A minibinder against a Verrucomicrobiota DUF1353 domain-containing protein

The starting design was an 84-residue minibinder that sat with its third strand paired to a strand of the target and its second helix lying across the neighbouring surface. The target was a DUF1353 domain-containing protein from a Verrucomicrobiota bacterium. All structures were modelled, and effects on binding were predicted from them rather than measured.

Target sequence: MSDQFLNELNLWCLSRQEAIAATGNANSPYFKLITPLQYRSTLLGGIIEVPKDFLSDLGSIPRTVWWWLSPDDYDISYPSVVHDYIYKQKGDLSAQQLPQKRVNRETADRVLREAMAAVGASGFRQTVVYNAVRTFGPRW

Starting binder sequence: VFFFFFFFFFLFFLNNDDASSSSRKFWAALQFARMLPDYLDGGEIHFYVRFYVRNRRNGRWREIEIEIEQRGNRIQLTIRLRDL

Predicted complex (target, then binder):
Amino acid sequence: MSDQFLNELNLWCLSRQEAIAATGNANSPYFKLITPLQYRSTLLGGIIEVPKDFLSDLGSIPRTVWWWLSPDDYDISYPSVVHDYIYKQKGDLSAQQLPQKRVNRETADRVLREAMAAVGASGFRQTVVYNAVRTFGPRW
Amino acid sequence: VFFFFFFFFFLFFLNNDDASSSSRKFWAALQFARMLPDYLDGGEIHFYVRFYVRNRRNGRWREIEIEIEQRGNRIQLTIRLRDL
């Protein structure tokens, strides 16, 4: 296992009814963390913990849209949980035990690239994903 | 549900070994995990999908294990990475 991801990714797979019930939205993610996911980040200066019950789609994208990028791979799934958490918190990390209590969107995207490297993603995949989220990621 | 036929074909094709096919295996397992909860029929699904990828920098193997287990009316998905 990677020495930066401190535990396994353990998830409930939600039905569409369960996802709607949990969030009230038709566009709900399909997975919910059973146990927290802990990632040791050099950029953040410590361990960021994504709490249990966090909803994530594991970074999935339609394969027909990203022909040159294999969606739903382990090198995106683990890192996307951390990245989505930072985005959902809009960079507010004050509940974490980290020296930076608030980070901007660029730092969150760099954490995604860092985490992809930690799980062994190729430099090409790191670059493509980083630029995609820099360009198309929601602003906050 | 009619998934058994599709399910067996899917798993059968996932067992073809190839370093370039590892992302296909992972993708297929995740698509299956996304679909399963809508079609549960009170069974006792529990299986593993395992495959190996090689780190090109150091030649070490990494095992990726996907465990899918039905727990009551829910499906639990566990993804493990093990460096060998």
């Amino acid at each position: 296992m990677s020495d930066q991801f401190l535990n396994e990714l353990n998830l409930w797979c939600l039905s569409r009814q369960e996802a709607i019930a949990a969030t009230g939205n038709a566009n709900s993610p399909y997975f919910k963390l059973i146990t927290p996911l802990q990632y040791r980040s050099t950029l953040l200066g410590g361990i960021i913990e994504v709490p249990k019950d966090f909803l994530s789609d594991l970074g999935s994208i339609p394969r027909t849209v990203w022909w040159w990028l294999s969606p739903d791979d382990y090198d995106i799934s683990y890192p996307s949980v951390v990245h989505d958490y930072i985005y959902k918190q809009k960079g507010d990390l004050s509940a974490q035990q980290l020296p930076q209590k608030r980070v901007n969107r660029e730092t969150a995207d760099r954490v995604l690239r860092e985490a992809m490297a930690a799980v062994g993603a190729s430099g090409f995949r790191q670059t493509v994903v980083y630029n995609a989220v820099r360009t198309f990621g929601p602003r906050w | 549900v009619f998934f058994f036929f599709f399910f067996f074909f899917f798993l059968f094709f996932l067992n073809n070994d190839d370093a370039s096919s590892s992302s296909r295996k992972f993708w297929a397992a995740l698509q299956f995990a996304r679909m399963l909860p809508d079609y549960l029929d009170g069974g006792e699904i529990h299986f593993y999908v395992r495959f190996y990828v090689r780190n090109r920098r150091n030649g070490r193997w990494r095992e990726i294990e996907i465990e899918i287990e039905q727990r009551g009316n829910r499906i639990q998905l566990t993804i493990r990475l093990r460096d060998l």

Binder Ile75, Leu77, Ile79 and Leu81 made backbone hydrogen bonds to target Cys13, Leu11, Leu9 and Met1, respectively. On the binder's helix, Phe26, Trp27, Leu30, Gln31 and Arg34 gathered around target Asp72, while binder Val53 and Ile64 leaned on target Tyr74. Each variant was made from the best binder so far, the incumbent, and compared with it.

Substitutions p.Gln31Tyr, p.Thr78Val and p.Arg82Tyr gave a predicted poorer binder than the incumbent. Binder position 31 lost its hydrogen bond to target Asp72. Binder Val78 still touched target Glu8 but, lacking threonine's hydroxyl, no longer bonded to target Asn10. These polar losses may have outweighed new bonds elsewhere on the helix.

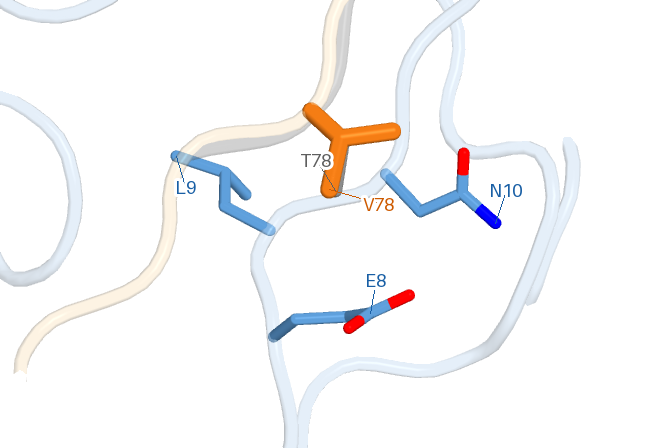
Binder p.Thr78Val is shown with the old side chain gray, the new one orange, and target Glu8, Leu9 and Asn10 blue. Here and below, any dashes link polar atoms that lie close in one sampled model; some don't hold up in repeat predictions, and the text doesn't count them.

Binding after p.Phe26Ile, p.Ile75Val, p.Gln76Arg and p.Arg82His was predicted to be weaker. Binder Phe26 had spanned target Asp72, Asp73, Tyr74 and Ser77, whereas isoleucine reached only Tyr74. Binder Arg76 lacked glutamine's bond to target Asn10, although Val75 preserved the strand pairing and His82 bonded to the backbone of target Met1. Losing the broad aromatic ring was one plausible cost.

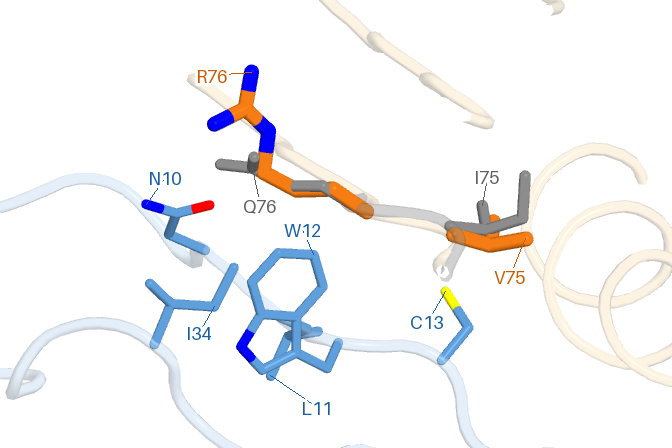
Binder p.Gln76Arg and p.Ile75Val are shown beside target Asn10, Trp12, Cys13 and Ile34.

Modelling placed the variant with p.Arg24Gln, p.Leu30Val and p.Arg80Met far below the incumbent. It could not be positioned reliably, so its contacts were unknown. Binder Leu30 had rested against target Leu58 and Asp72, and binder Arg80 had formed a salt bridge with target Glu8, which uncharged methionine could not reproduce.

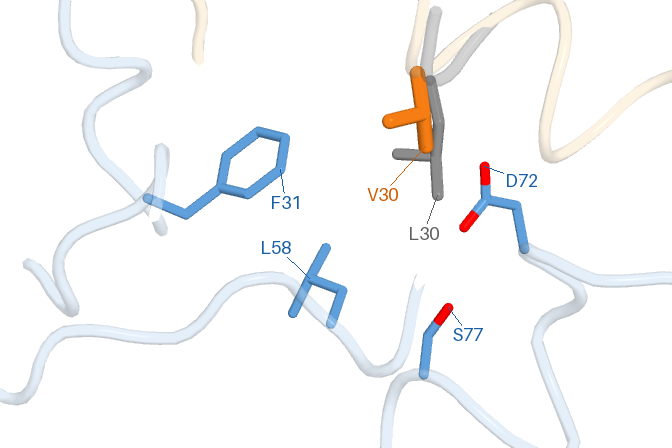
Binder p.Leu30Val is laid onto the earlier design's pose near target Phe31, Leu58 and Asp72.

With p.Leu30Val, p.Arg57Ala and p.Leu81Glu, the binder was predicted to rank alongside the incumbent, which was retained. Binder Val30 met target Phe31 in place of Leu58 and Asp72, and binder Ala57 grazed target Ala117. Binder Glu81 kept the backbone bond to target Met1 but gave up packing against target Tyr74, Tyr78 and Val119. Valine at position 30 thus seemed tolerable, at least in this company.

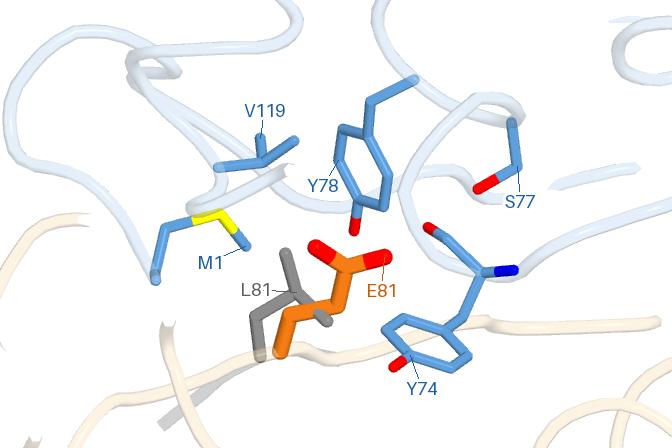
Binder p.Leu81Glu is shown with target Met1, Tyr74, Tyr78 and Val119.

Together, p.Arg24Asp, p.Phe26Leu, p.Thr78Phe and p.Leu81Ala were expected to weaken binding greatly. No dependable bound arrangement emerged. The substitutions shrank binder side chains 26 and 81, both of which had contacted target Tyr74, and removed the hydroxyl that bonded to target Asn10. The losses may have compounded.

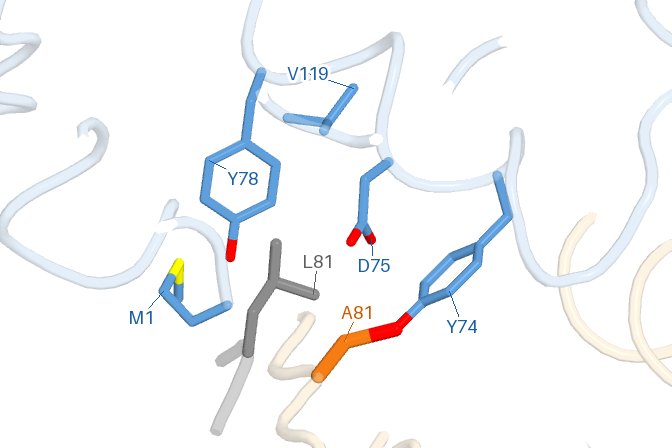
Binder p.Leu81Ala is shown near target Met1, Tyr74, Tyr78 and Val119.

Substitutions p.Arg57Asp, p.Arg62Tyr, p.Ile75Val and p.Thr78Asp gave a predicted better binder, which became the incumbent. Binder loop position 57, previously without a stable partner, now hydrogen-bonded to the backbone of target Gly123, a role that suits a carboxylate. Binder Tyr62 lay against target Val119 and Gly120, giving up arginine's bond to the Val119 backbone, and unchanged binder Asn55 gained a bond to the backbone of target Gly120. Binder Val75 and Asp78 kept the bonds to target Cys13 and Asn10. A closer fit around the target's glycine-containing loop probably helped, though no substitution was tested alone.

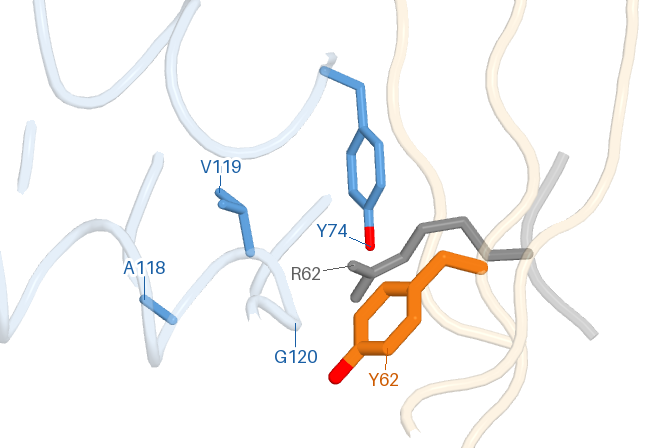
Binder p.Arg62Tyr is shown beside target Tyr74, Val119 and Gly120.

Predicted binding after p.Arg34Ala, p.Tyr62Pro and p.Leu77Ala was much weaker. The binder's placement became uncertain. Its Arg34 had packed against target Tyr30 and Phe31, bonded to the backbone of target Asp57 and paired with target Asp72, and its Leu77 had contacted target Leu11 and Phe31. Alanines would offer little of this, and proline could distort the binder's second strand.

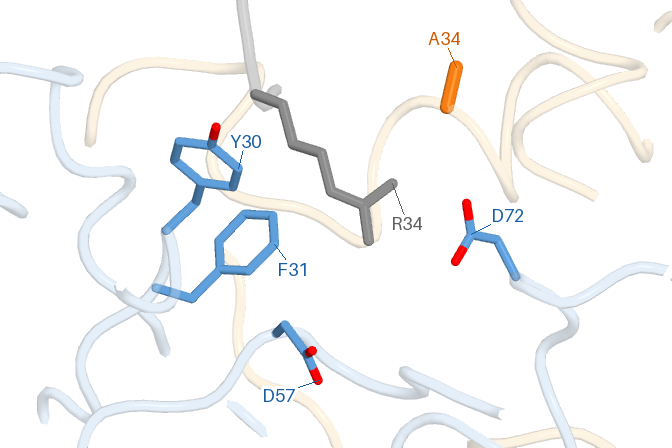
Binder p.Arg34Ala is laid onto the earlier design's pose beside target Tyr30, Phe31, Asp57 and Asp72.

Modelling put p.Ala33Lys, p.Arg34Lys and p.Tyr62Asn far below the incumbent. No trustworthy complex was obtained. Lysine may have been too long for binder position 33, where alanine had sat against target Phe31. At binder position 34 it kept the charge but lacked arginine's flat hydrogen-bonding group, while binder Asn62 had no ring to lay on target Val119 and Gly120.

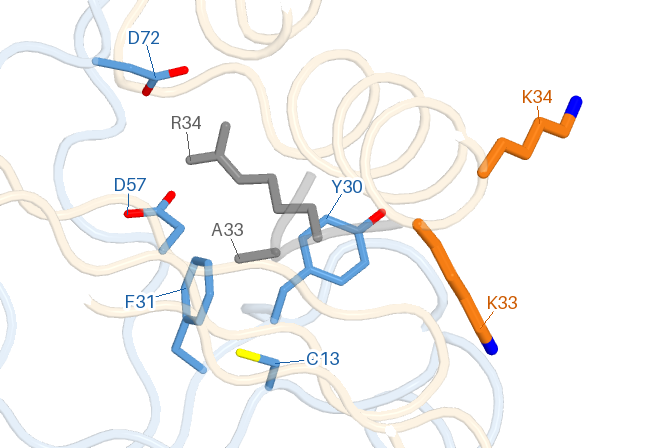
Binder p.Arg34Lys and p.Ala33Lys are laid onto the earlier design's pose near target Tyr30, Phe31 and Asp72.

With p.Trp27Glu, p.Ile64Val, p.Leu77Ile and p.Leu81Trp, the binder was predicted to rank far below the incumbent. It shifted on the target, with binder position 27 losing target Asp72 and binder position 64 losing target Tyr74. Binder Ile77 kept the strand pairing, and binder Trp81 met target Met1 and Tyr78 instead of Tyr74 and Val119. Putting glutamate near an acidic patch and shortening position 64 could both have hurt.

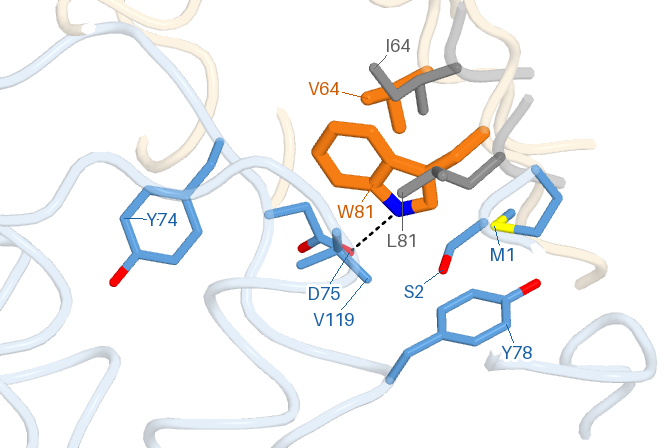
Binder p.Leu81Trp and p.Ile64Val are shown with target Met1, Tyr74, Tyr78 and Val119.

Together, p.Ser23Asp, p.Leu77Ile, p.Asp78Leu and p.Asp83Lys were expected to weaken binding sharply. The model left the binding mode unresolved. Binder Ser23 had hydrogen-bonded to target Asp73, which an aspartate would probably repel, and leucine at binder position 78 could not maintain the side-chain bond to target Asn10.

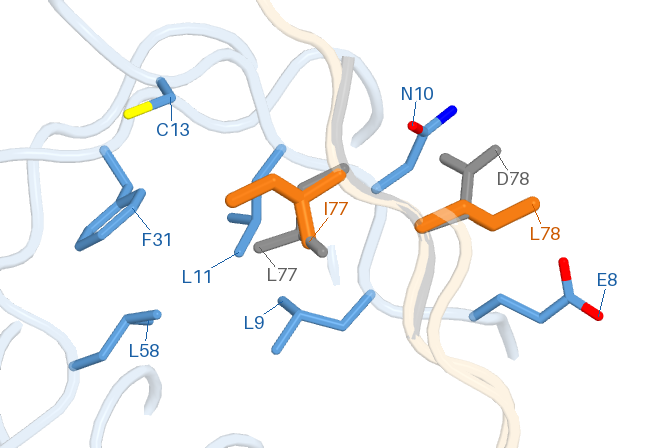
Binder p.Leu77Ile and p.Asp78Leu are shown beside target Asn10, Leu11 and Phe31.

Substitutions p.Asn55Thr, p.Arg74Ile, p.Leu81Tyr and p.Arg82Leu were predicted to make a much poorer binder. The new contacts could not be assigned. Binder Asn55 had bonded to the backbone of target Gly120 and Ala121, perhaps beyond threonine's reach. Packing of binder Arg74 against target Trp12, and of binder Leu81 against target Tyr74 and Val119, may also have suffered.

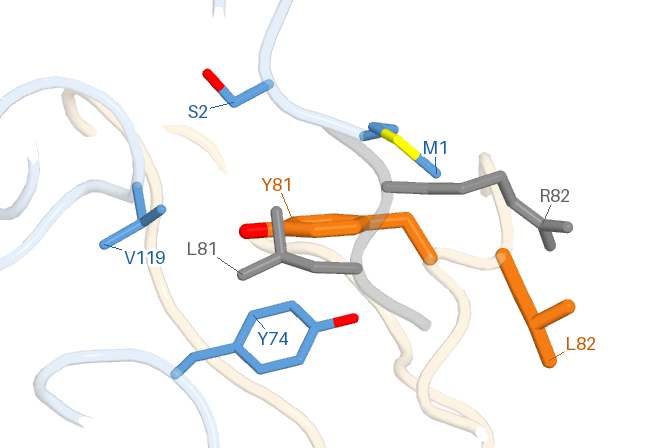
Binder p.Leu81Tyr and p.Arg82Leu are shown near target Met1, Tyr74 and Val119.

Binding after p.Leu77Phe, p.Ile79Met and p.Leu81Tyr was computed to be far weaker. The variant found no convincing seat on the target. The original binder side chains, all on one face of the pairing strand, had met target Leu11, Phe31, Leu9, Tyr78, Tyr74 and Val119. The replacements were still largely hydrophobic but longer or bulkier, suggesting that shape mattered here.

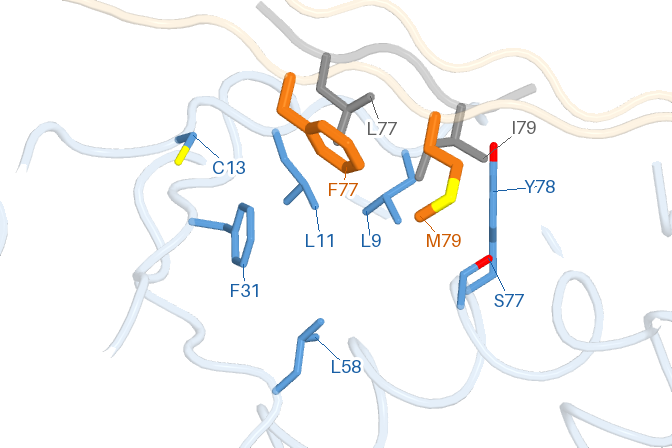
Binder p.Leu77Phe and p.Ile79Met are shown with target Leu9, Leu11, Phe31 and Tyr78.

The prediction for p.Ser23Asn, p.Arg34Ser, p.Gln76Phe and p.Ile79Gln fell far below the incumbent. The complex was too uncertain to interpret. Serine could not replace the salt bridge from binder Arg34 to target Asp72, and glutamine put a polar group where binder Ile79 had nestled against target Leu9 and Tyr78. Either might have contributed.

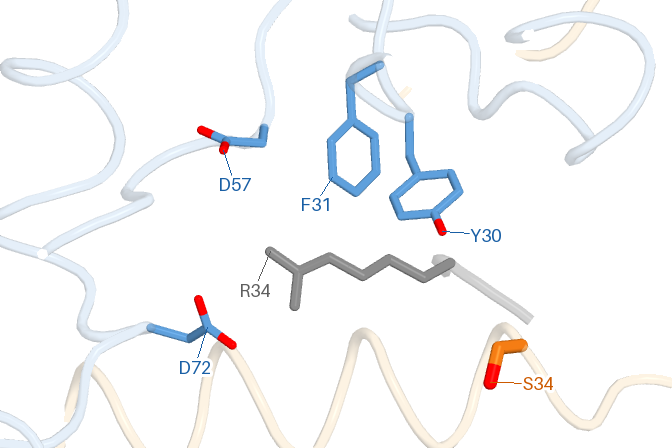
Binder p.Arg34Ser is laid onto the earlier design's pose with target Tyr30, Phe31, Asp57 and Asp72.

With p.Ser22Ala, p.Ser23Gly and p.Ile64Trp, the binder was predicted to rank above the incumbent and replaced it. Binder Ile64 had touched only target Tyr74, whereas tryptophan spread across target Tyr74, Asp75, Tyr78 and Val119. Binder Gly23 exchanged serine's bond to target Asp73 for a backbone bond to target Asp72, and binder Ala22 brushed target Tyr74. Binder Leu30 and Phe51 gained packing, while Phe26 and Trp27 lost some. The broad indole ring plausibly suited this tyrosine-rich patch, but its effect could not be separated from the helix substitutions.

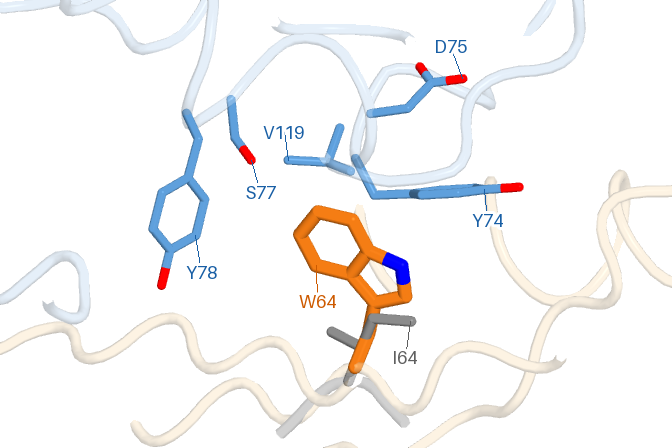
Binder p.Ile64Trp is shown beside target Tyr74, Asp75, Tyr78 and Val119.

Together, p.Phe26Ile, p.Pro37Val and p.Arg56Glu were expected to weaken binding. The binder moved, its Ile26 meeting target Ser77 instead of Asp73 and Tyr74. Binder Val37 kept target Leu14 and Ser15 but lost Cys13, and binder position 56 remained without a partner. Isoleucine at position 26 had again accompanied a decline, hinting that the ring was useful.

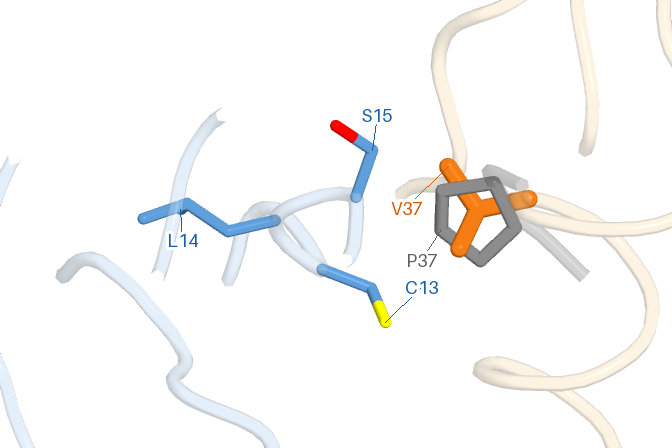
Binder p.Pro37Val is shown with target Cys13, Leu14 and Ser15.

Substitutions p.Phe2Ala, p.Trp61Arg and p.Gln76Arg gave a binder predicted to be on par with the incumbent, and were not kept. Binder positions 2 and 61 made no lasting target contact before or after. Binder Arg76 lay against target Trp12 and Ile34 as glutamine had, so it seemed a less likely cause of the earlier decline that included it.

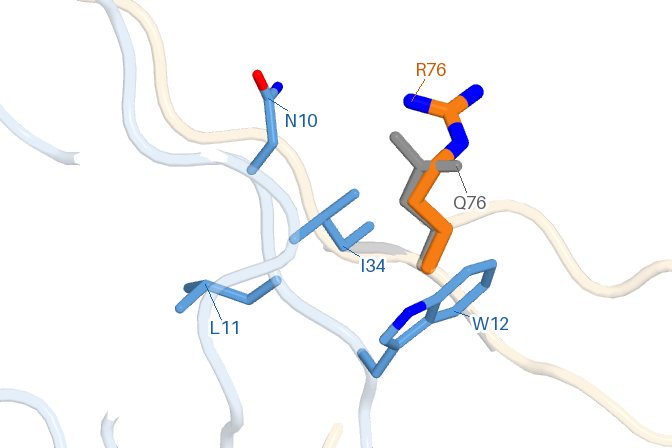
Binder p.Gln76Arg is shown near target Asn10, Trp12 and Ile34.

Predicted binding after p.Leu11Tyr, p.Ala19Ile and p.Asn55Thr was much weaker. Neither binder Tyr11 nor Ile19 engaged the target consistently. Binder Thr55 lost asparagine's bonds to the backbone of target Gly120 and Ala121 and instead touched target Tyr74, which binder Phe51 and Val53 no longer contacted. Both variants carrying this threonine fared very poorly, implicating the lost amide without isolating it.

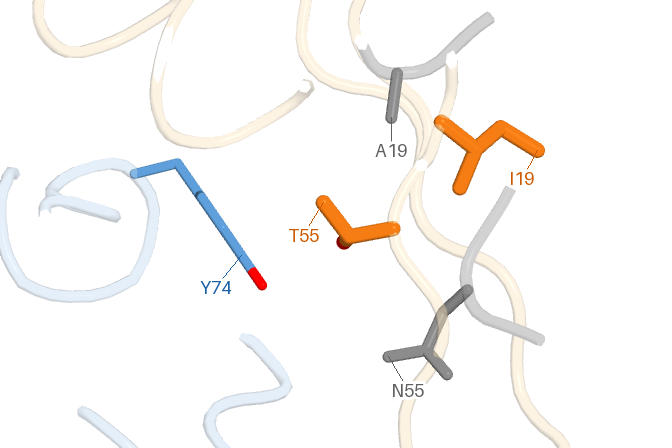
Binder p.Asn55Thr and p.Ala19Ile are shown with target Tyr74, the old binder laid onto the new pose.

Modelling placed p.Phe4Ile, p.Asp38Pro, p.Asp78Glu and p.Arg82Met far below the incumbent. Binder Pro38 lost aspartate's contact with target Ser15 and its bond to the backbone of target Arg16, and may have strained the helix. The longer binder Glu78 lost the bond to target Asn10 and brought its negative charge near target Glu8, probably causing repulsion. Binder positions 4 and 82 still made little or no contact.

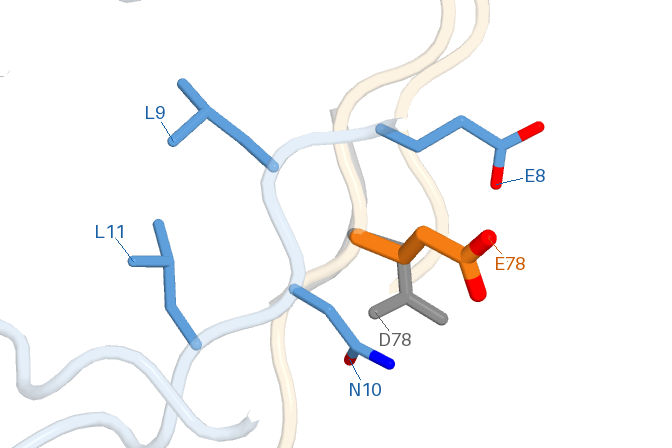
Binder p.Asp78Glu is shown beside target Glu8, Leu9 and Asn10.

The best design overall carried p.Ser22Ala, p.Ser23Gly, p.Arg57Asp, p.Arg62Tyr, p.Ile64Trp, p.Ile75Val and p.Thr78Asp. It was predicted to bind better than the starting design, and its interface was modelled with confidence.

Final binder sequence: VFFFFFFFFFLFFLNNDDASSAGRKFWAALQFARMLPDYLDGGEIHFYVRFYVRNRDNGRWYEWEIEIEQRGNRVQLDIRLRDL

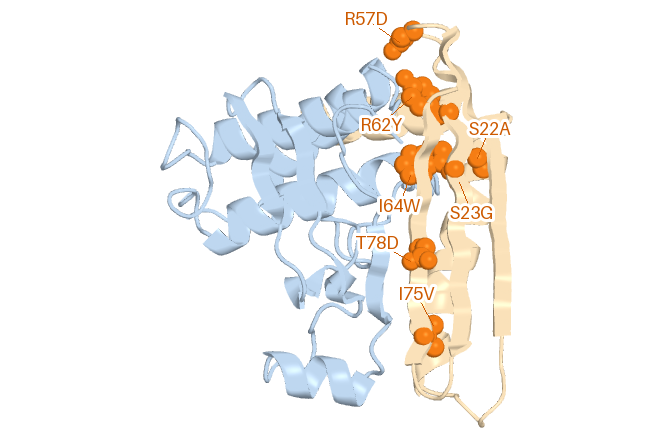
The whole final complex is shown with the target pale blue, the binder pale orange and side chains that differ from the start as orange spheres.

The predictions favored a binder strand paired with target Leu9, Leu11 and Cys13, carrying aliphatic side chains: valine or isoleucine at 75, leucine at 77 and isoleucine at 79. On its other face, they favored a short hydrogen-bonding residue at 78 for target Asn10, with binder Arg80 opposite target Glu8. Binder aromatics at 62 and 64 covered the patch around target Tyr74, Tyr78 and Val119, while binder Asn55 and Asp57 supplied polar partners for the backbone of target Gly120, Ala121 and Gly123. The favored binder helix kept aromatic Phe26, small residues at 23 and 33, Arg34 against target Tyr30 and Phe31, and Pro37 and Asp38 beside target Ser15.

Because substitutions always came in groups, these preferences remained inferences. The predictions argued against replacing binder Phe26, Arg34 or Asn55, enlarging binder positions 77, 79 and 81 together, introducing proline into the contacting helix or strands, and bringing new acidic groups close to target Glu8, Asp72 or Asp73.